User: The target is small ubiquitin-related modifier (SUMO): MSNVYILHSLISPFFTLLLLFQEGVKTENDHINLKVAGQDGSVVQFKIKRHTPLSKLMKAYCERQGLSIRQIRFRFDGQPINETDTPAQLEMEDEDTIDVFQQQTGGFC
The starting nanobody, numbered sequentially like the target, is: QVQLVESGGGLVQAGGSLRLSCAASGIDWSDDEMGWYRQAPGKERELVAGIYIATDIEYYADSVKGRFTISRDNAKNTVYLQMNSLKPEDTAVYYCAADEEGSTKYKYWGQGTQVTVSS

Backbone model:
């Protein structure tokens, strides 16, 4: 009988309040922690909102490391990250890792 | 014109906690970045944590992740570093830093506050 209180909240006007809270759910659970791992073994941790464009994180990483964004590439699950991608759109989870690779001009030309 | 004043440093036993404060004046909070660096004797100054004020993006060195939390109080123009589960290797002088938008280096630095963690 421990579930009696749960049942009451399911059948009350709680559902109407729940619909109003769905807008707030995005705000309340909208931060995740991401790791950005360099080829040199360095890791920088970021805490950002799930709907923030990852271009802002990539810019922040470059500023903190003293790197040009033209000199490096960012990948998640082996795929390049586009400027408008967000953690939500890529379905990133807490503690996911973004990998950073040096772009070598001589190695491809 | 920009002044950064750190406080809250001291001696603490391993496993303990401290909260550092950095009071800032002369900074345009809409576009600026603030952060914490530390330097142990004989080592290079290293990143600890920082925050981008306009976007509310926080960043942390891997060595302090899960133990340190950066926060801010805009009404007081103050940034805090909450340091929990302190280890002897966290012993260092901690510097508050601030930067203008788009810079790759912090332009303004405080004088530092000593944190000593005894085992």
């Amino acid at each position: 009988m421990s579930n009696v209180y749960i049942l009451h909240s399911l059948i009350s006007p709680f559902f109407t309040l729940l619909l109003l809270f769905q807008e707030g759910v995005k705000t309340e659970n909208d931060h995740i922690n991401l790791k950005v791992a360099g080829q040199d073994g360095s890791v920088v941790q970021f805490k950002i909102k799930r709907h923030t464009p990852l271009s802002k994180l990539m810019k922040a990483y470059c500023e903190r490391q003293g790197l040009s964004i033209r000199q490096i590439r960012f990948r998640f699950d082996g795929q390049p990250i586009n400027e408008t991608d967000t953690p939500a759109q890529l379905e990133m989870e807490d503690e996911d890792t973004i990998d950073v690779f040096q772009q070598q001009t001589g190695g491809f030309c | 014109q920009v002044q950064l004043v750190e406080s809250g440093g001291g001696l603490v036993q391993a496993g303990g906690s401290l909260r550092l404060s950095c009071a800032a004046s002369g900074i345009d909070w809409s576009d600026d970045e603030m952060g914490w660096y530390r330097q142990a004797p004989g080592k290079e100054r290293e990143l600890v944590a920082g925050i981008y004020i306009a976007t509310d993006i926080e960043y942390y060195a891997d060595s302090v992740k899960g133990r340190f939390t950066i926060s801010r109080d805009n009404a007081k123009n103050t940034v805090y570093l909450q340091m929990n589960s302190l280890k002897p290797e966290d012993t260092a002088v901690y510097y508050c830093a601030a930067d203008e938008e788009g810079s790759t280096k912090y332009k303004y630095w405080g004088q530092g506050t000593q944190v000593t963690v005894s085992s």

Model: All structures and outcomes here are computed predictions, untested by experiment.

User: In the model, does D56W in the binder tighten or loosen the complex?

Model: It loosens the modelled complex greatly. D56, in CDR2, only grazes the target's H31 and K47, yet with tryptophan the binder has no reliable placement. A bulky ring may fit poorly here, or the negative charge may matter near the target's lysines. The starting nanobody remains the working design.

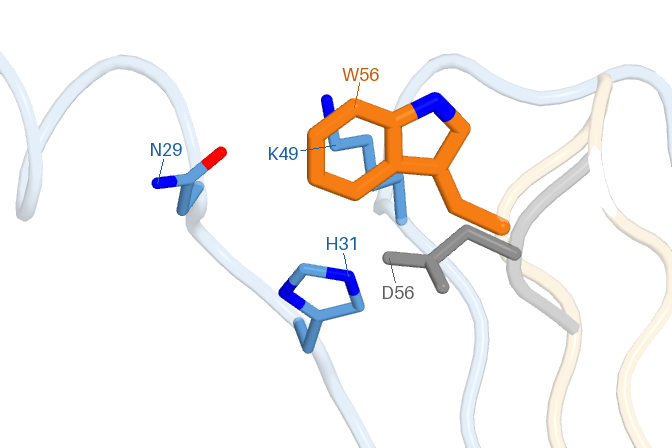
D56W near the target's N29, H31 and K49, with the old side chain gray, the new one orange and target residues blue. Throughout, dashed lines are the polar contacts of just the one model drawn; the description keeps to bonds found in a majority of the models.

User: Does the Y106F mutant retain less predicted affinity than the working design?

Model: No, it is predicted to hold more, and it becomes the working design. Y106, in CDR3, both rests against the target's R64 and hydrogen-bonds to it. Phenylalanine lacks the hydroxyl and keeps only the packing, which suggests that the ring against arginine is the useful part.

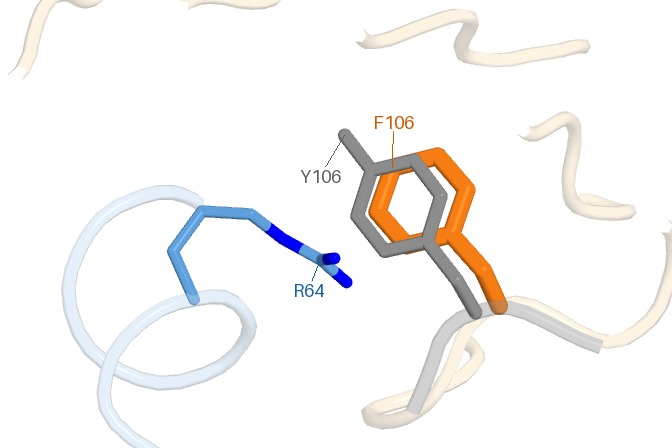
Y106F beside the target's R64.

User: What is the expected binding outcome of D56Y?

Model: Probably much weaker binding, so D56 stays. The aspartate lightly brushes the target's H31, K47 and K49, while the tyrosine mutant finds no convincing pose. As with tryptophan, a neutral aromatic seems a poor substitute for a small acid beside this basic patch.

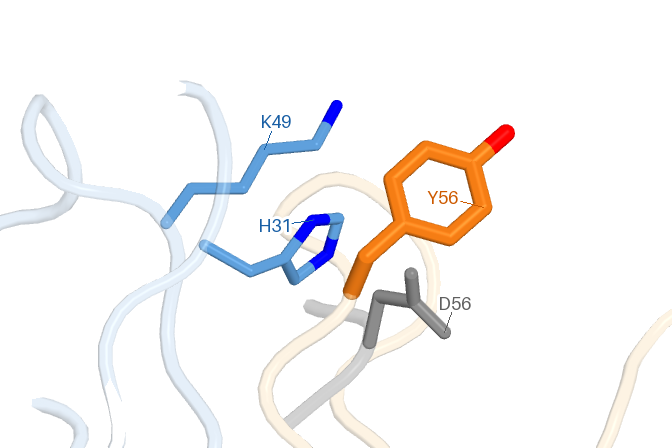
D56Y near the target's H31 and K49.

User: How would you describe the impact of E58K+T104I on binding?

Model: Strongly negative, the model predicts, and neither edit is kept. E58, in CDR2, lies against the target's K47 and pairs with it backbone to backbone. T104, in CDR3, just reaches the target's E63 and R64. The mutant cannot be placed with confidence. A lysine facing K47 could be repelled, but the two edits are not separated.

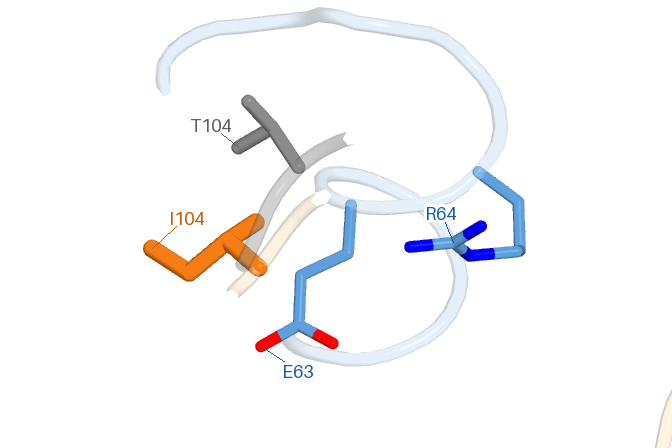
T104I, overlaid on the earlier design's pose, near the target's E63 and R64.

User: Explain briefly how I57H+E58D changes binding.

Model: It erodes predicted binding severely, so the working design stands. I57, in CDR2, nestles against the target's F46 and I48 on a strand and K56 on the helix. Polar histidine may suit that greasy spot poorly, and aspartate offers less chain to lay along the target's K47. No dependable pose remains, and either edit could be responsible.

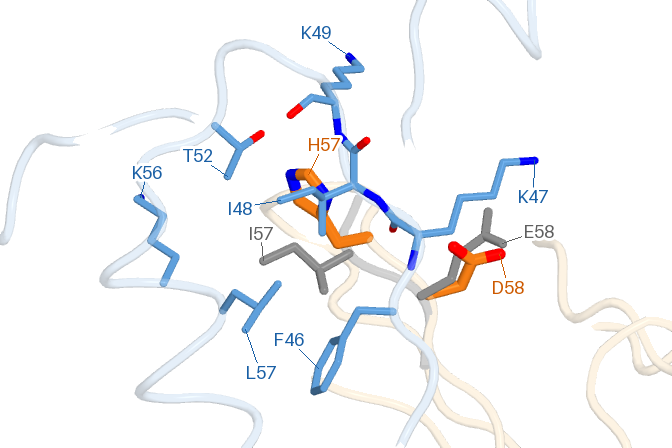
I57H+E58D, overlaid on the earlier design's pose, near the target's F46, K47, I48 and K56.

User: Does Y52F+E58D tighten or loosen the modelled complex?

Model: It loosens it sharply in the model and is set aside. Y52, in CDR2, sits on the target's A60 and hydrogen-bonds to E63 and R64 on the same helix. Phenylalanine cannot make those side-chain bonds, and the mutant's pose is uncertain. E58D again shortens the residue against the target's K47, so the missing hydroxyl cannot be singled out.

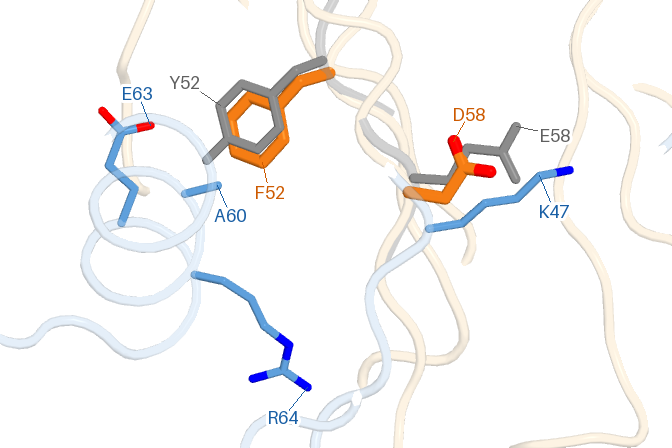
Y52F+E58D with the target's K47, A60, E63 and R64.

User: Does E33G+Y52R retain less predicted affinity than the working design?

Model: Yes, far less is predicted, and both edits are dropped. E33, in CDR1, forms a salt bridge with the target's R64, though it also lies near the like-charged E63. Glycine removes that bridge, while arginine replaces the binder's Y52 ring with a positive charge close to R64. Together they may make this site too positive, and the model settles on no clear pose.

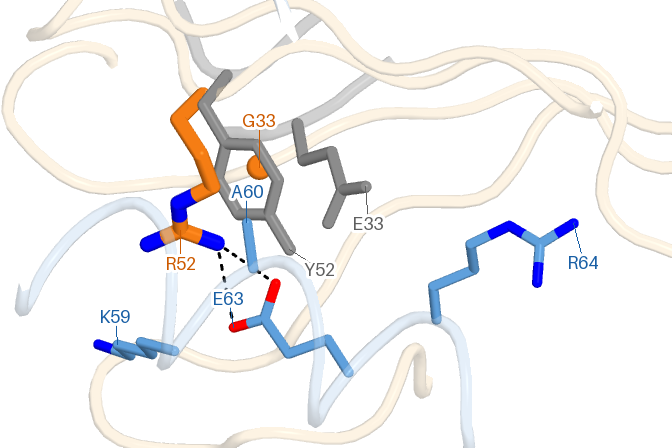
E33G+Y52R facing the target's K59, A60, E63 and R64.

User: What binding outcome is expected for T55R?

Model: Probably greatly diminished binding, so it is not adopted. T55, in CDR2, leans on the target's K56. Arginine keeps that contact, reaches the target's K59 and forms a salt bridge with its E63, while the binder's D56 gains one with the target's K49. These added contacts do not explain the loss. One possibility is that a positive charge beside two lysines costs more than the bridges return.

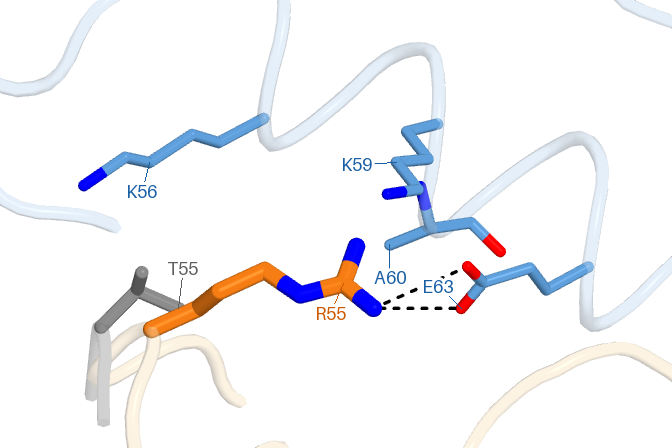
T55R near the target's K56, K59, A60 and E63.

User: What impact does I57G+Y59S have on binding?

Model: Very negative, most likely, and the working design is unchanged. The binder's I57 covers the target's F46, I48 and K56, and its CDR2 neighbour Y59 lies against the target's F46 and R64. Glycine and serine strip away most of that nonpolar surface, and no trustworthy pose is found. The pair appears to form a hydrophobic anchor, though each one's share is unknown.

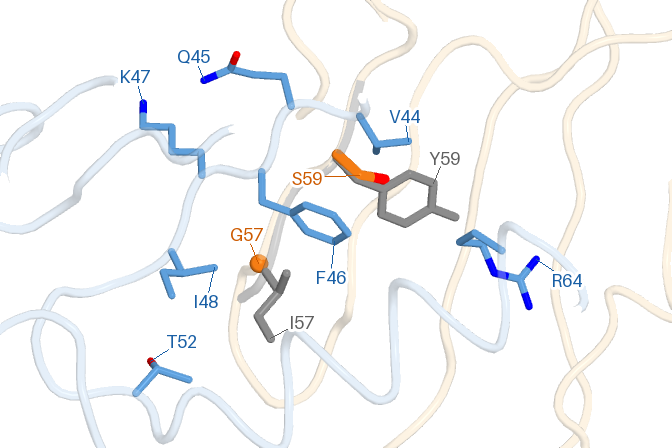
I57G+Y59S, overlaid on the earlier design's pose, near the target's F46, I48 and R64.

User: How does E33D+T104S change binding?

Model: It badly erodes predicted binding and is not carried forward. Both edits are conservative, yet the binder no longer docks convincingly. Aspartate may be too short to keep E33's salt bridge with the target's R64. The binder's T104 has only glancing contact with the target's E63 and R64, but a role for serine cannot be excluded.

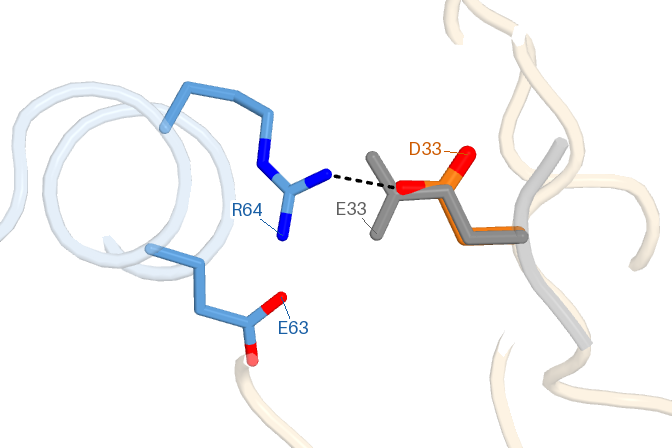
E33D near the target's E63 and R64.

User: In the model, does M34F+T55D tighten or loosen the complex?

Model: It tightens the modelled complex, and both edits join the working design. D55 still rests on the target's K56 and adds a salt bridge to it, and the binder's D56 now packs against the target's K49. Position 34, in CDR1, has no lasting target contact before or after. An acid suiting this lysine-rich spot would fit the T55R result, although M34F could contribute indirectly.

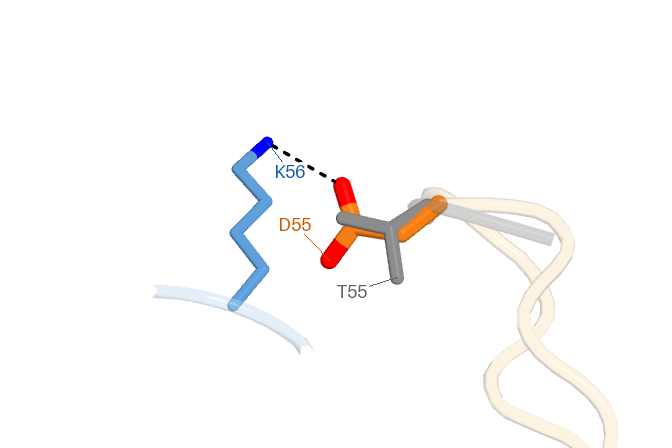
T55D beside the target's K56.

User: Does T104F+F106Y retain less predicted affinity than the working design?

Model: Yes, it is predicted to retain less, so T104 and F106 stay. F104 settles against the target's E63, which threonine hardly reaches. However, the restored Y106 makes no persistent contact, whereas F106 lies on the target's R64. That agrees with the earlier preference for phenylalanine, though the new ring at 104 may share the blame.

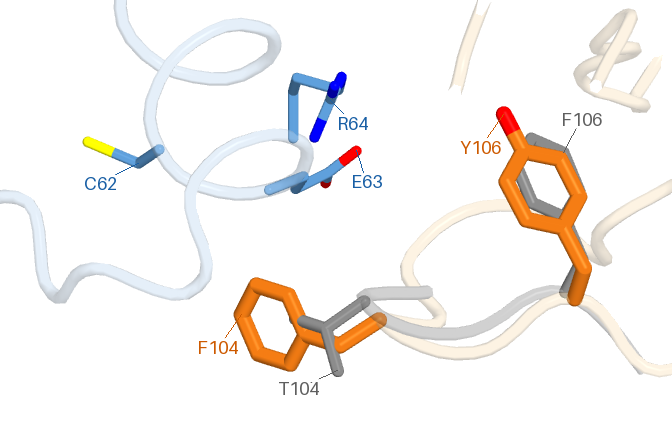
T104F+F106Y near the target's C62, E63 and R64.

User: What is the expected outcome of D56E?

Model: Probably about the same binding, and the working design keeps D56. The aspartate now hydrogen-bonds to the target's H31 and packs against its K49. Glutamate trades those contacts for a salt bridge with K49. Since either acid serves and both aromatics fare badly, this position seems to favor negative charge, modest bulk or both.

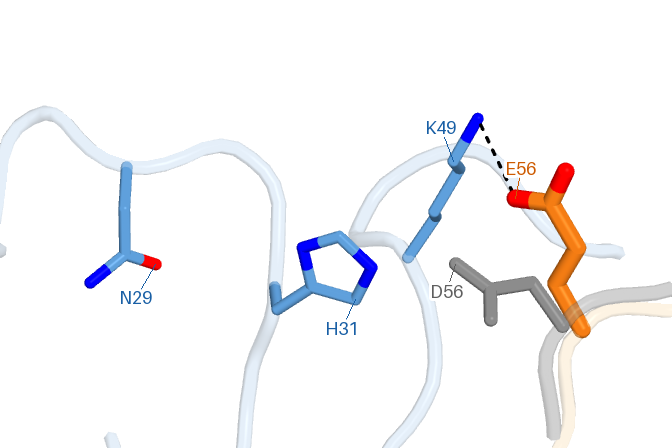
D56E near the target's N29, H31 and K49.

User: How would you describe the impact of Y59H+T104R?

Model: Negative for binding, most likely, and neither is retained. H59 touches the target's F46 and R64 as tyrosine does, but with a smaller, more polar ring. R104 packs against the target's E63 and G66, while the binder's S103 loses a backbone hydrogen bond to the target's R64. Poorer packing at 59 or a disturbed CDR3 could each account for the decline.

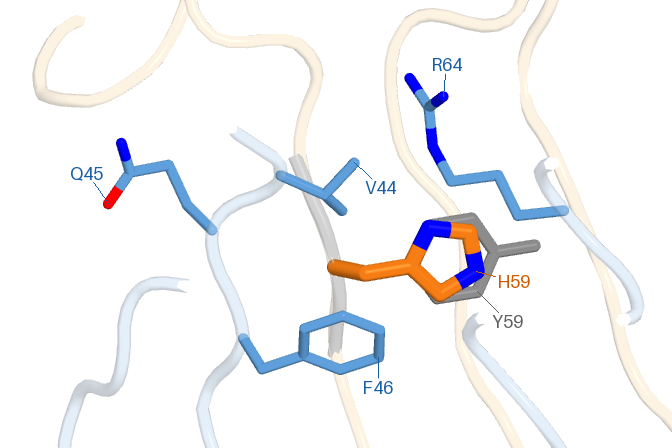
Y59H near the target's V44, Q45, F46 and R64.

User: Explain briefly how Y52I+T104G changes binding.

Model: It boosts predicted binding, and this mutant becomes the working design. I52 only skims the target's A60, giving up tyrosine's packing there and its hydrogen bond to the target's E63. G104 makes a backbone hydrogen bond to the target's R64, replacing the one from the binder's S103, and the binder's D99 comes near the like-charged E63. These contacts do not clearly explain the gain. Glycine may let CDR3 fit the helix better, but neither edit is tested alone.

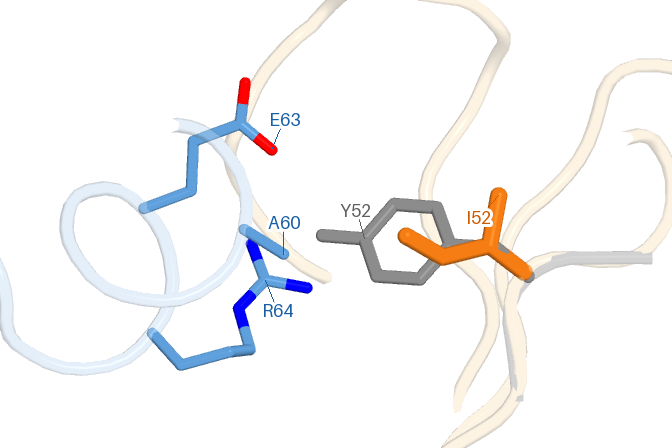
Y52I near the target's A60, E63 and R64.

User: Does I52V+Y59T tighten or loosen the modelled complex?

Model: It loosens it in the model, so I52 and Y59 remain. V52 grazes the target's R64 rather than its A60. T59 still meets the target's F46 but no longer reaches R64, and the binder's G104 loses its backbone bond to that arginine. A large ring at 59 may be needed to span both residues, although valine's effect is mixed in.

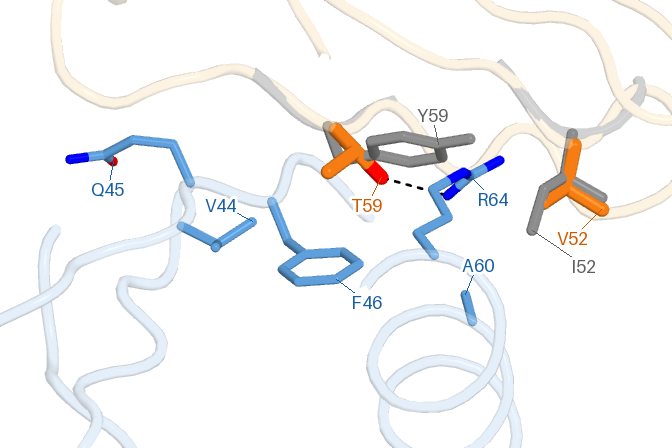
I52V+Y59T near the target's F46, A60 and R64.

User: Does E101Y retain less predicted affinity than the working design?

Model: No, predicted affinity is about the same, and the edit is not kept. Neither side chain at this CDR3 position makes sustained contact with the target. The binder's D56 stops packing against the target's K49, with no evident net cost.

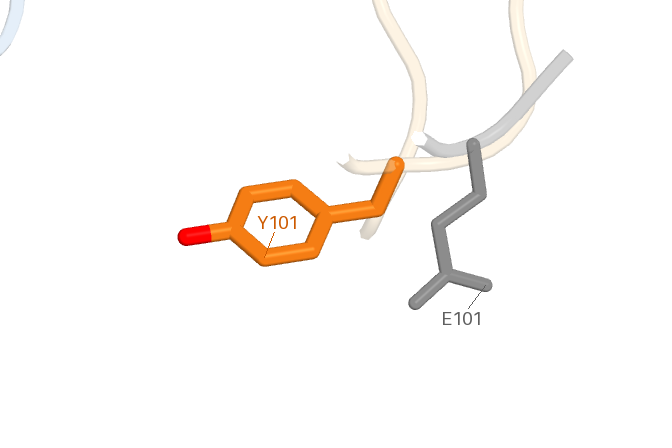
E101Y, with no target residue close enough to be drawn.

User: Which design is best overall?

Model: The working design with M34F+Y52I+T55D+T104G+Y106F, which has a confidently modelled interface and is predicted to bind far better than the start: QVQLVESGGGLVQAGGSLRLSCAASGIDWSDDEFGWYRQAPGKERELVAGIIIADDIEYYADSVKGRFTISRDNAKNTVYLQMNSLKPEDTAVYYCAADEEGSGKFKYWGQGTQVTVSS

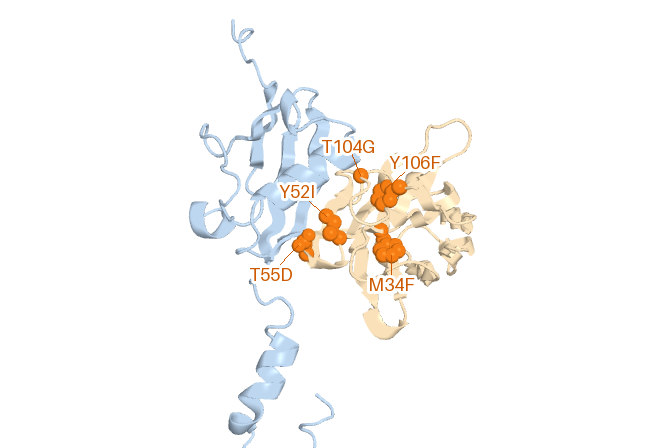
The final complex, with the target pale blue, the binder pale orange and side chains that differ from the start as orange spheres.

User: What does this target want from a binder?

Model: The predictions favor a hydrophobic centre flanked by acids. The binder's I57 supplies a branched nonpolar side chain for the target's F46, I48 and K56, and Y59 a large ring spanning the target's F46 and R64. Beside them, the binder's E58 and Y60 pair their backbones with the target's K47 and Q45. The framework residues D62 and K65, never varied, add a hydrogen bond to the target's Q45 and a salt bridge to its E95, respectively.

The target's R64 gathers several partners: salt bridges from E33 and D99, a backbone bond from G104 and the ring of F106, where phenylalanine is favored over tyrosine. The target's K56 and K49 appear to suit aspartate at binder position 55 and either acid at 56. Position 52 can do without tyrosine's hydrogen bonds, at least as isoleucine alongside G104.

The predictions argue against aromatics at binder position 56 and arginine at 55. Less certainly, because the edits come in pairs, they disfavor shortening E33 or E58, reversing the charge at 58, and putting smaller or more polar residues at 57 and 59. Extra contacts alone do not assure better predicted binding.